# Side-chain swaps in a nanobody against a Pseudomonas Ig-like domain-containing protein

The target is an Ig-like domain-containing protein from Pseudomonas.

Target sequence: MMKIRAMAYVLFALTLPMLCTPVQAATWQICRMQLRILDVLKQPYPQLQARIEKVSPASPTVECPEEGTTMTFTPETPDYQSTLPRRQWPRKGQSAQVNYRYLDGVCKGDGNSYACRIKHYPLGGQ

Starting nanobody, numbered sequentially along the chain: QVQLVESGGGSVQAGGSLRLSCAASGSTSDIRYMAWFRQAPGKGREGVAVISKSTYEADAVKGRFTISQDNAKNTLYLQMNSLKPEDTAMYYCAAKVRTGGYTKYFSPSSYDYWGQGTQVTVSS

Predicted structure:
């Protein structure tokens, strides 16, 4: 019967376009920061202490550390895959650029899920 | 604690210029950031430019608008050049006095004090 075929065709057409929604991958949120190195802390493990002199957010929605504040961090290689070797660390009084980045996601522990933020501190060459 | 009063809005032909001012009074030494936002009819409030020790202009106005301030007069400025009809909006001055260690510079929710707004109308 022609009406039954038309109804089936309409239902099929409605399900195809409405079910094809893109899944948005999480993306790194980036703040380009100009720092002044204040000290190299050794305890409990080596870290740089720096004053944040300039912050350039990469997008309007990114959450960046505030200019004029002090931060501590372990500097990483530009690809943020490993800690920067100690001989390559900037020294007290030097300027450095960090391409601070974070990714919000879900972490798991002890059978539970919870919101978490992964942070990286790669030194930039610029 | 902080009061903000905008001025300098008005009507201008496309290609023209305007300079907005925002006078800050009260506990102005507590201000960490100041910004200009705008809101066109039927649109959300959007960030235009932000100033602290550095300046940041939104991509839509970069090269045309310049944010600046006169600390001695507690006055924030927005120099608007090469105005376009799409720049037509109510312009708001905003100030952030709190520090939470992190901020979204172009988010209205990051700012604690707001002015009443000044209208800018750009005709074709």
């Amino acid at each position: 019967m022609m009406k039954i075929r038309a109804m089936a065709y309409v239902l099929f057409a409605l399900t195809l376009p409405m079910l094809c929604t893109p899944v948005q991958a999480a993306t790194w949120q980036i703040c380009r920061m100009q720092l002044r190195i204040l000290d190299v802390l050794k305890q409990p493990y080596p870290q740089l202490q720096a004053r944040i002199e300039k912050v350039s957010p990469a997008s309007p929605t990114v959450e960046c550390p505030e200019e004029g504040t002090t931060m501590t961090f372990t500097p990483e290689t530009p690809d943020y895959q490993s800690t920067l070797p100690r001989r390559q660390w900037p020294r007290k009084g030097q300027s450095a650029q960090v391409n601070y980045r974070y990714l919000d996601g879900v972490c798991k522990g002890d059978g539970n899920s919870y919101a978490c933020r992964i942070k990286h501190y790669p030194l930039g060459g610029q | 604690q902080v009061q903000l009063v905008e001025s300098g809005g008005g009507s201008v032909q496309a290609g023209g210029s305007l300079r907005l001012s925002c006078a800050a009074s009260g506990s102005t030494s507590d201000i960490r950031y100041m910004a200009w936002f705008r809101q066109a009819p039927g649109k959300g409030r959007e960030g235009v430019a932000v100033i602290s020790k550095s300046t940041y202009e939104a991509d839509a106005v970069k090269g045309r608008f310049t944010i600046s301030q006169d600390n001695a007069k507690n006055t924030l400025y927005l120099q608007m050049n090469s105005l376009k009809p799409e720049d037509t909006a109510m312009y708001y001055c905003a100030a952030k006095v709190r520090t939470g260690g992190y901020t979204k510079y172009f988010s209205p929710s990051s700012y604690d004090y707001w002015g009443q707004g000044t209208q800018v109308t750009v005709s074709s």

Nothing here is measured: all structures and effects on binding are a model's predictions.

## Trial 1: Y105V

The change is Y105V, at a CDR3 tyrosine that rests against target V55 and P57. The binder's predicted hold is neither tighter nor looser. Valine only grazes P57, suggesting that the ring's packing adds little here. The starting sequence remains the working design.

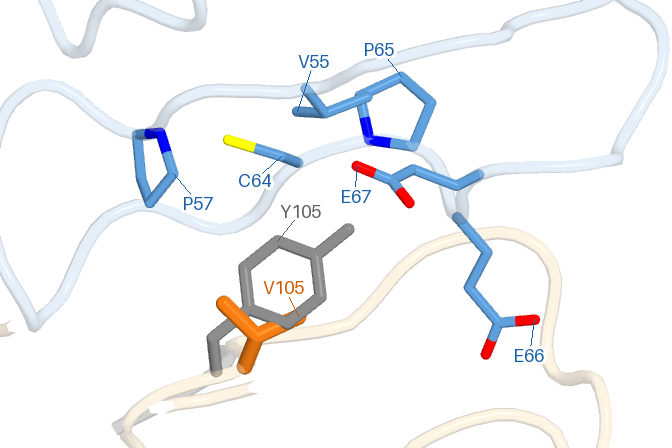
Y105V near target V55, P57 and E67, with the old side chain gray, the new one orange and target residues blue. Throughout, dashed lines are the polar contacts of just the one model drawn; the description keeps to bonds found in a majority of the models.

## Trial 2: Y102E/F106L

In CDR3, binder Y102 lies against target E63, C64, P65 and Y100, while binder F106 covers target P60. After Y102E/F106L, the predicted affinity is lower. The model cannot place this variant reliably. Losing either ring, or bringing an acid near E63, could be responsible.

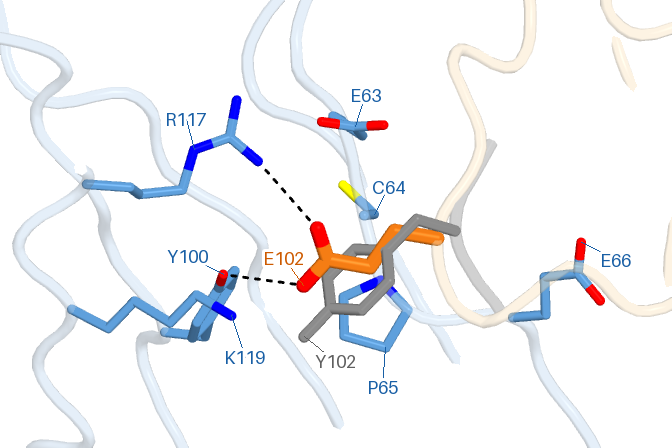
Y102E near target E63, C64, P65 and Y100.

## Trial 3: Y102F

Y102F removes only the hydroxyl from the binder ring lying across target E63 to P65 and Y100. In silico, affinity declines relative to the working design. No dependable pose emerges. The hydroxyl may matter, although the tyrosine's contacts do not show why.

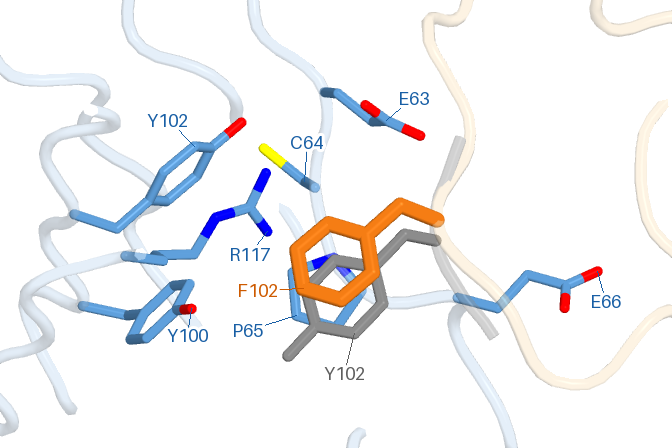
Y102F near target E63, P65 and Y100.

## Trial 4: K104H

K104H puts histidine in place of a CDR3 lysine that leans on target E63. The variant is one to drop, as it is predicted to bind worse. Its placement is uncertain, but a long, positive side chain plausibly suits that glutamate better than a shorter, mostly neutral ring.

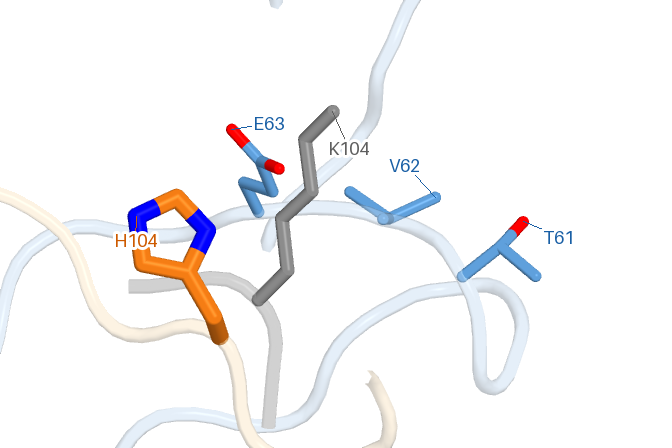
K104H beside target T61, V62 and E63.

## Trial 5: Y102K

Y102K offers a positive charge where the binder's tyrosine meets target E63 to P65 and Y100. Introduce it and what you get is a decline in predicted binding. With no trustworthy pose, we can only infer that charge is a poor substitute for tyrosine's fit.

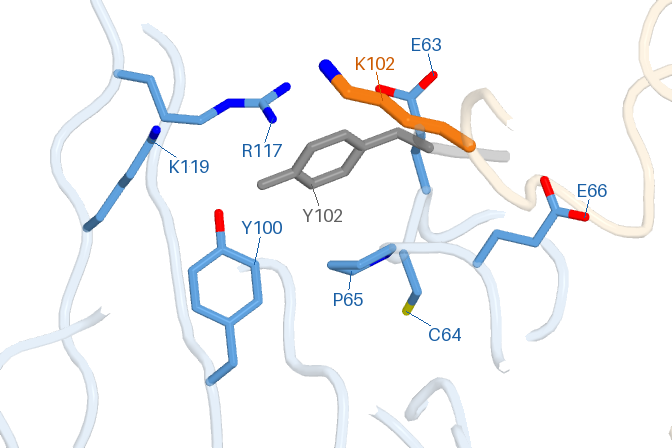
Y102K near target E63, P65 and E66.

## Trial 6: Y33M

Binder Y33, in CDR1, touches target E66 and hydrogen-bonds to the backbone of target E67. Y33M probably makes no difference to modelled binding. Methionine finds no lasting contact, and binder T99 loses its hydrogen bond to E66, so these interactions seem dispensable in this setting. The working design keeps Y33.

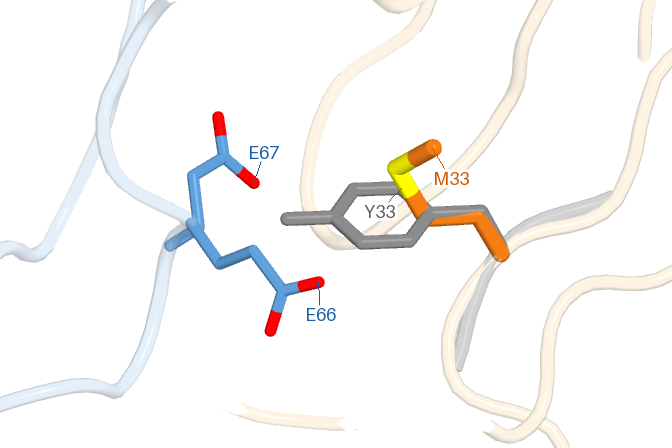
Y33M beside target E66 and E67.

## Trial 7: T99E

The swap is T99E, at the CDR3 threonine that hydrogen-bonds to target E66. The computed effect is a looser hold. The variant has no clear pose, though repulsion between the two glutamates is a likely cause.

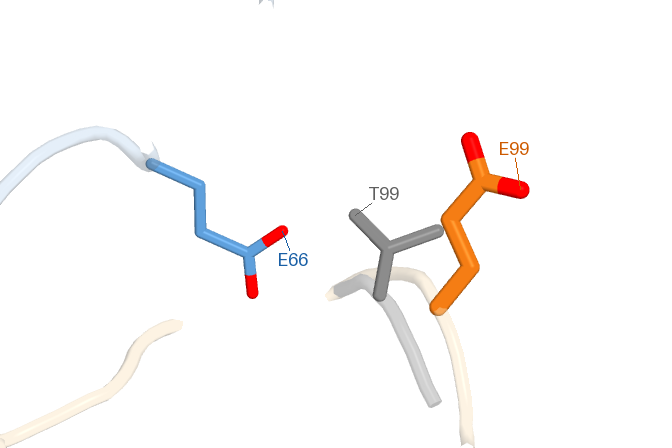
T99E near target E66, with the variant laid onto the earlier design's pose.

## Trial 8: Y56W

Binder Y56, in CDR2, sits against target V55 and P57, with hydrogen bonds to the V55 backbone and target E67. After Y56W, the predicted affinity is higher, and this becomes the working design.

Tryptophan keeps the V55 and P57 contacts and now presses against E67 instead of bonding to it. Binder Y105 leaves P57 and gains a hydrogen bond to the E67 backbone, while binder Y33 loses its own. The broader ring may pack better in this pose.

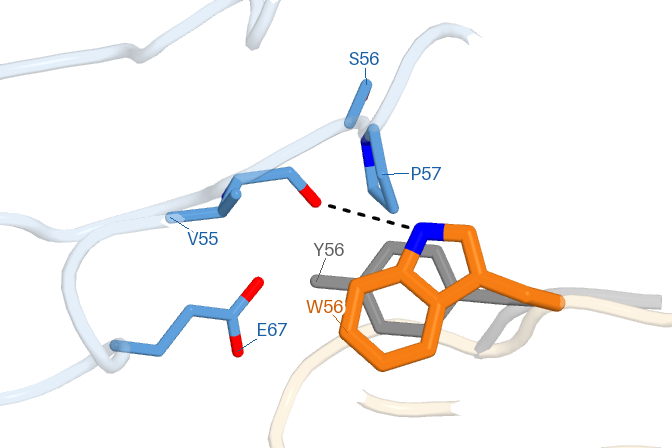
Y56W among target V55, S56, P57 and E67.

## Trial 9: S52Y/K53L

S52Y/K53L alters neighbouring CDR2 residues that hydrogen-bond to target E67, K53 through its backbone. In silico, affinity falls far below that of the working design. The model settles on no arrangement. Tyrosine may crowd a site that fits serine, but the leucine's share cannot be separated.

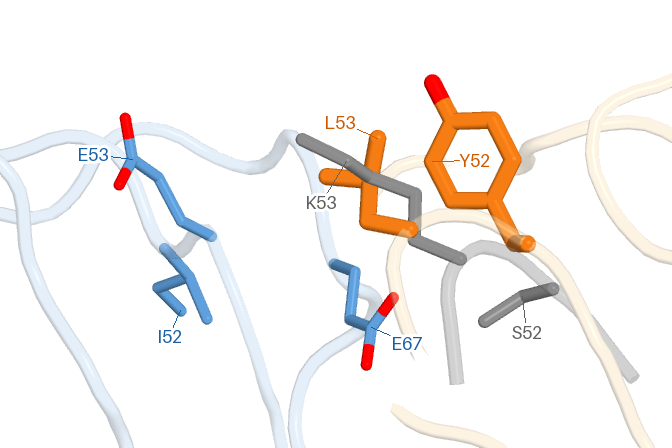
S52Y/K53L near target I52, E53 and E67.

## Trial 10: Y102W/T103S

Y102W/T103S enlarges the binder ring over target E63 to P65 and Y100. It also trims a threonine that touches target E66 and pairs backbones with target C64. This variant is discarded, with much worse binding predicted. Its contacts cannot be read reliably. Extra bulk or the missing methyl group might disturb the backbone pairing.

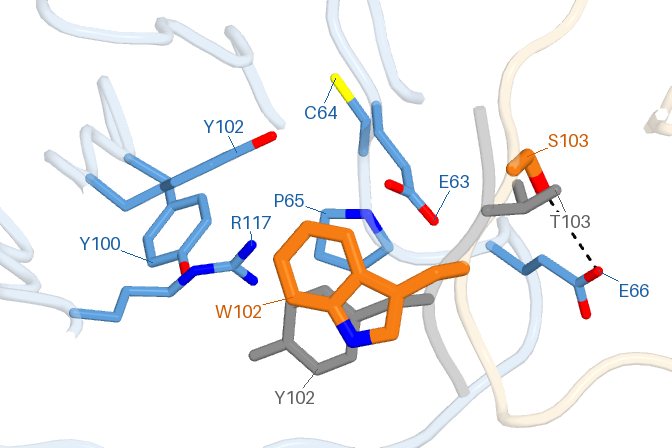
Y102W/T103S near target E63, C64, P65 and E66.

## Trial 11: S54N/K104H

Binder S54, in CDR2, hydrogen-bonds to target E67, and binder K104 rests on target E63. Introduce S54N/K104H and you get a steep decline in predicted binding. The pose is unresolved. K104H was unfavorable alone and probably contributes, while the effect of S54N is unknown.

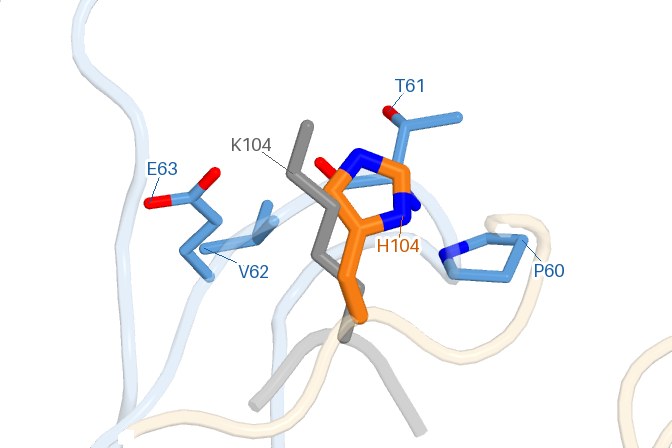
K104H beside target P60, T61, V62 and E63.

## Trial 12: S54E

S54E places an acid where the binder's serine hydrogen-bonds to target E67. It probably improves binding, according to the model, and joins Y56W in the working design.

The glutamate itself holds no steady contact, but its neighbours rearrange. Binder K53 forms a salt bridge with E67, and binder W56 reaches target A58 and S59. Binder S52 and the K53 backbone lose their hydrogen bonds to E67, and W56 loses its bond to target V55. Repulsion from E67 may nudge CDR2 into a more favorable position.

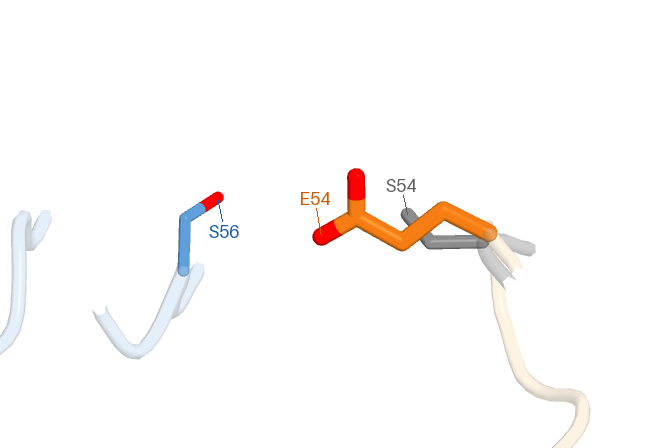
S54E near target S56, with the old binder laid onto the new pose.

## Trial 13: R32Y/W56Y

The change is R32Y/W56Y. Binder R32, in CDR1, began in a salt bridge with target E66 but now only brushes target E67, while binder W56 spans target P57 to P60. The predicted hold is far tighter, and both swaps enter the working design.

Y32 lies against E66 and E67 and hydrogen-bonds to the E67 backbone, while the restored Y56 touches P57 and P60. Binder K53 adds packing against E67 and a bond to the target E53 backbone, and binder R98 bonds to the E67 backbone. Filling a nearly idle position 32 may explain the gain, though neither swap is tested alone.

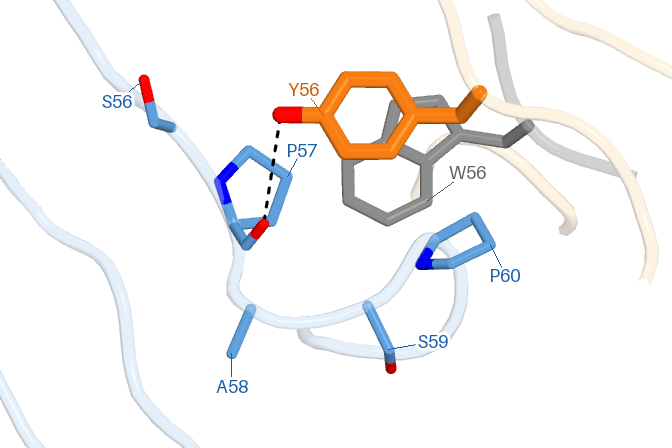
W56Y along target S56 to P60.

## Trial 14: T99E

T99E is tried again, now that binder T99 bonds to target E66 through both backbone and side chain. After the swap, the expected affinity is much lower. Again no reliable pose appears, consistent with like charges repelling.

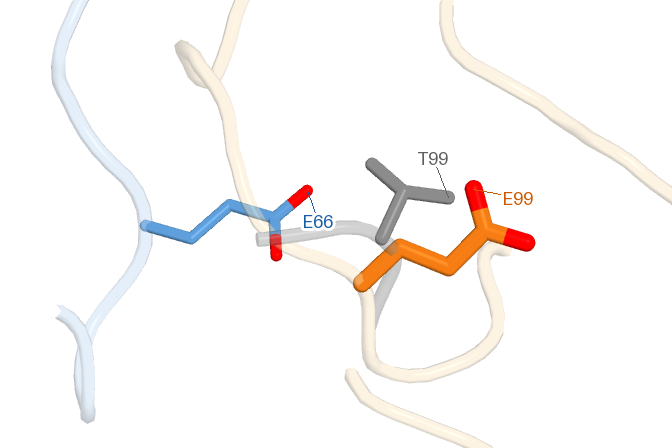
T99E beside target E66, with the variant superimposed on the earlier design's pose.

## Trial 15: K53H/Y56F

Binder K53 rests on target E67, forms a salt bridge with it and bonds to the target E53 backbone. Binder Y56 touches target P57 and P60. In silico, the K53H/Y56F variant's affinity improves over the working design, and both swaps are kept.

H53 meets target K54 and hydrogen-bonds to the target V55 backbone, while F56 covers target P57, S59 and P60. Binder E54 now touches target S56, and binder R98 takes over the salt bridge to E67. This division of labour may help, but neither swap can be credited separately.

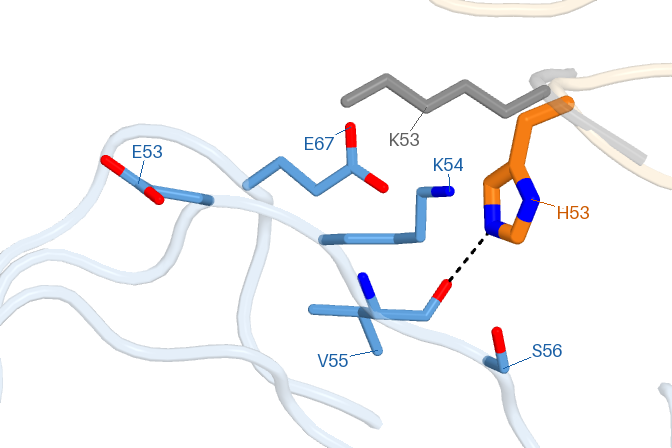
K53H among target E53, K54, V55, S56 and E67.

## The final design: R32Y/K53H/S54E/Y56F

The best design overall has a confidently modelled interface and is predicted to bind far better than the start.

Final sequence: QVQLVESGGGSVQAGGSLRLSCAASGSTSDIYYMAWFRQAPGKGREGVAVISHETFEADAVKGRFTISQDNAKNTLYLQMNSLKPEDTAMYYCAAKVRTGGYTKYFSPSSYDYWGQGTQVTVSS

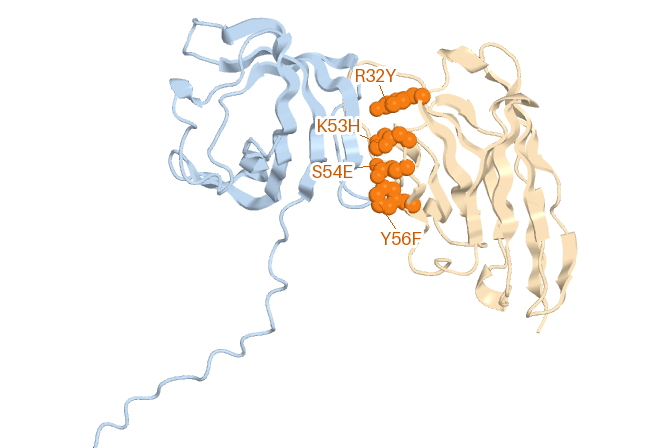
The final complex, with the target pale blue, the binder pale orange and the side chains that differ from the start as orange spheres.

## What this target wants from a binder

The predictions favor a CDR3 whose backbone pairs with the target's loop from P60 to E66. They favor keeping binder T99 as a small hydrogen-bonding partner for target E66, tyrosine at 102 over target P65, and lysine at 104 beside target E63. In the final model, binder K96 and R98 supply positive partners for target E66 and E67.

Around that core, the favored combination has tyrosine at binder position 32, histidine at 53, glutamate at 54 and an aromatic ring at 56 against target P57 and P60. Which ring suits 56 may depend on its neighbours.

The predictions argue against glutamate at binder position 99, histidine at 104 and the replacements tried at 102, as well as the pair S52Y/K53L. Charge is best judged site by site: near this acidic loop, glutamate weakens predicted binding at 99 yet strengthens it at 54.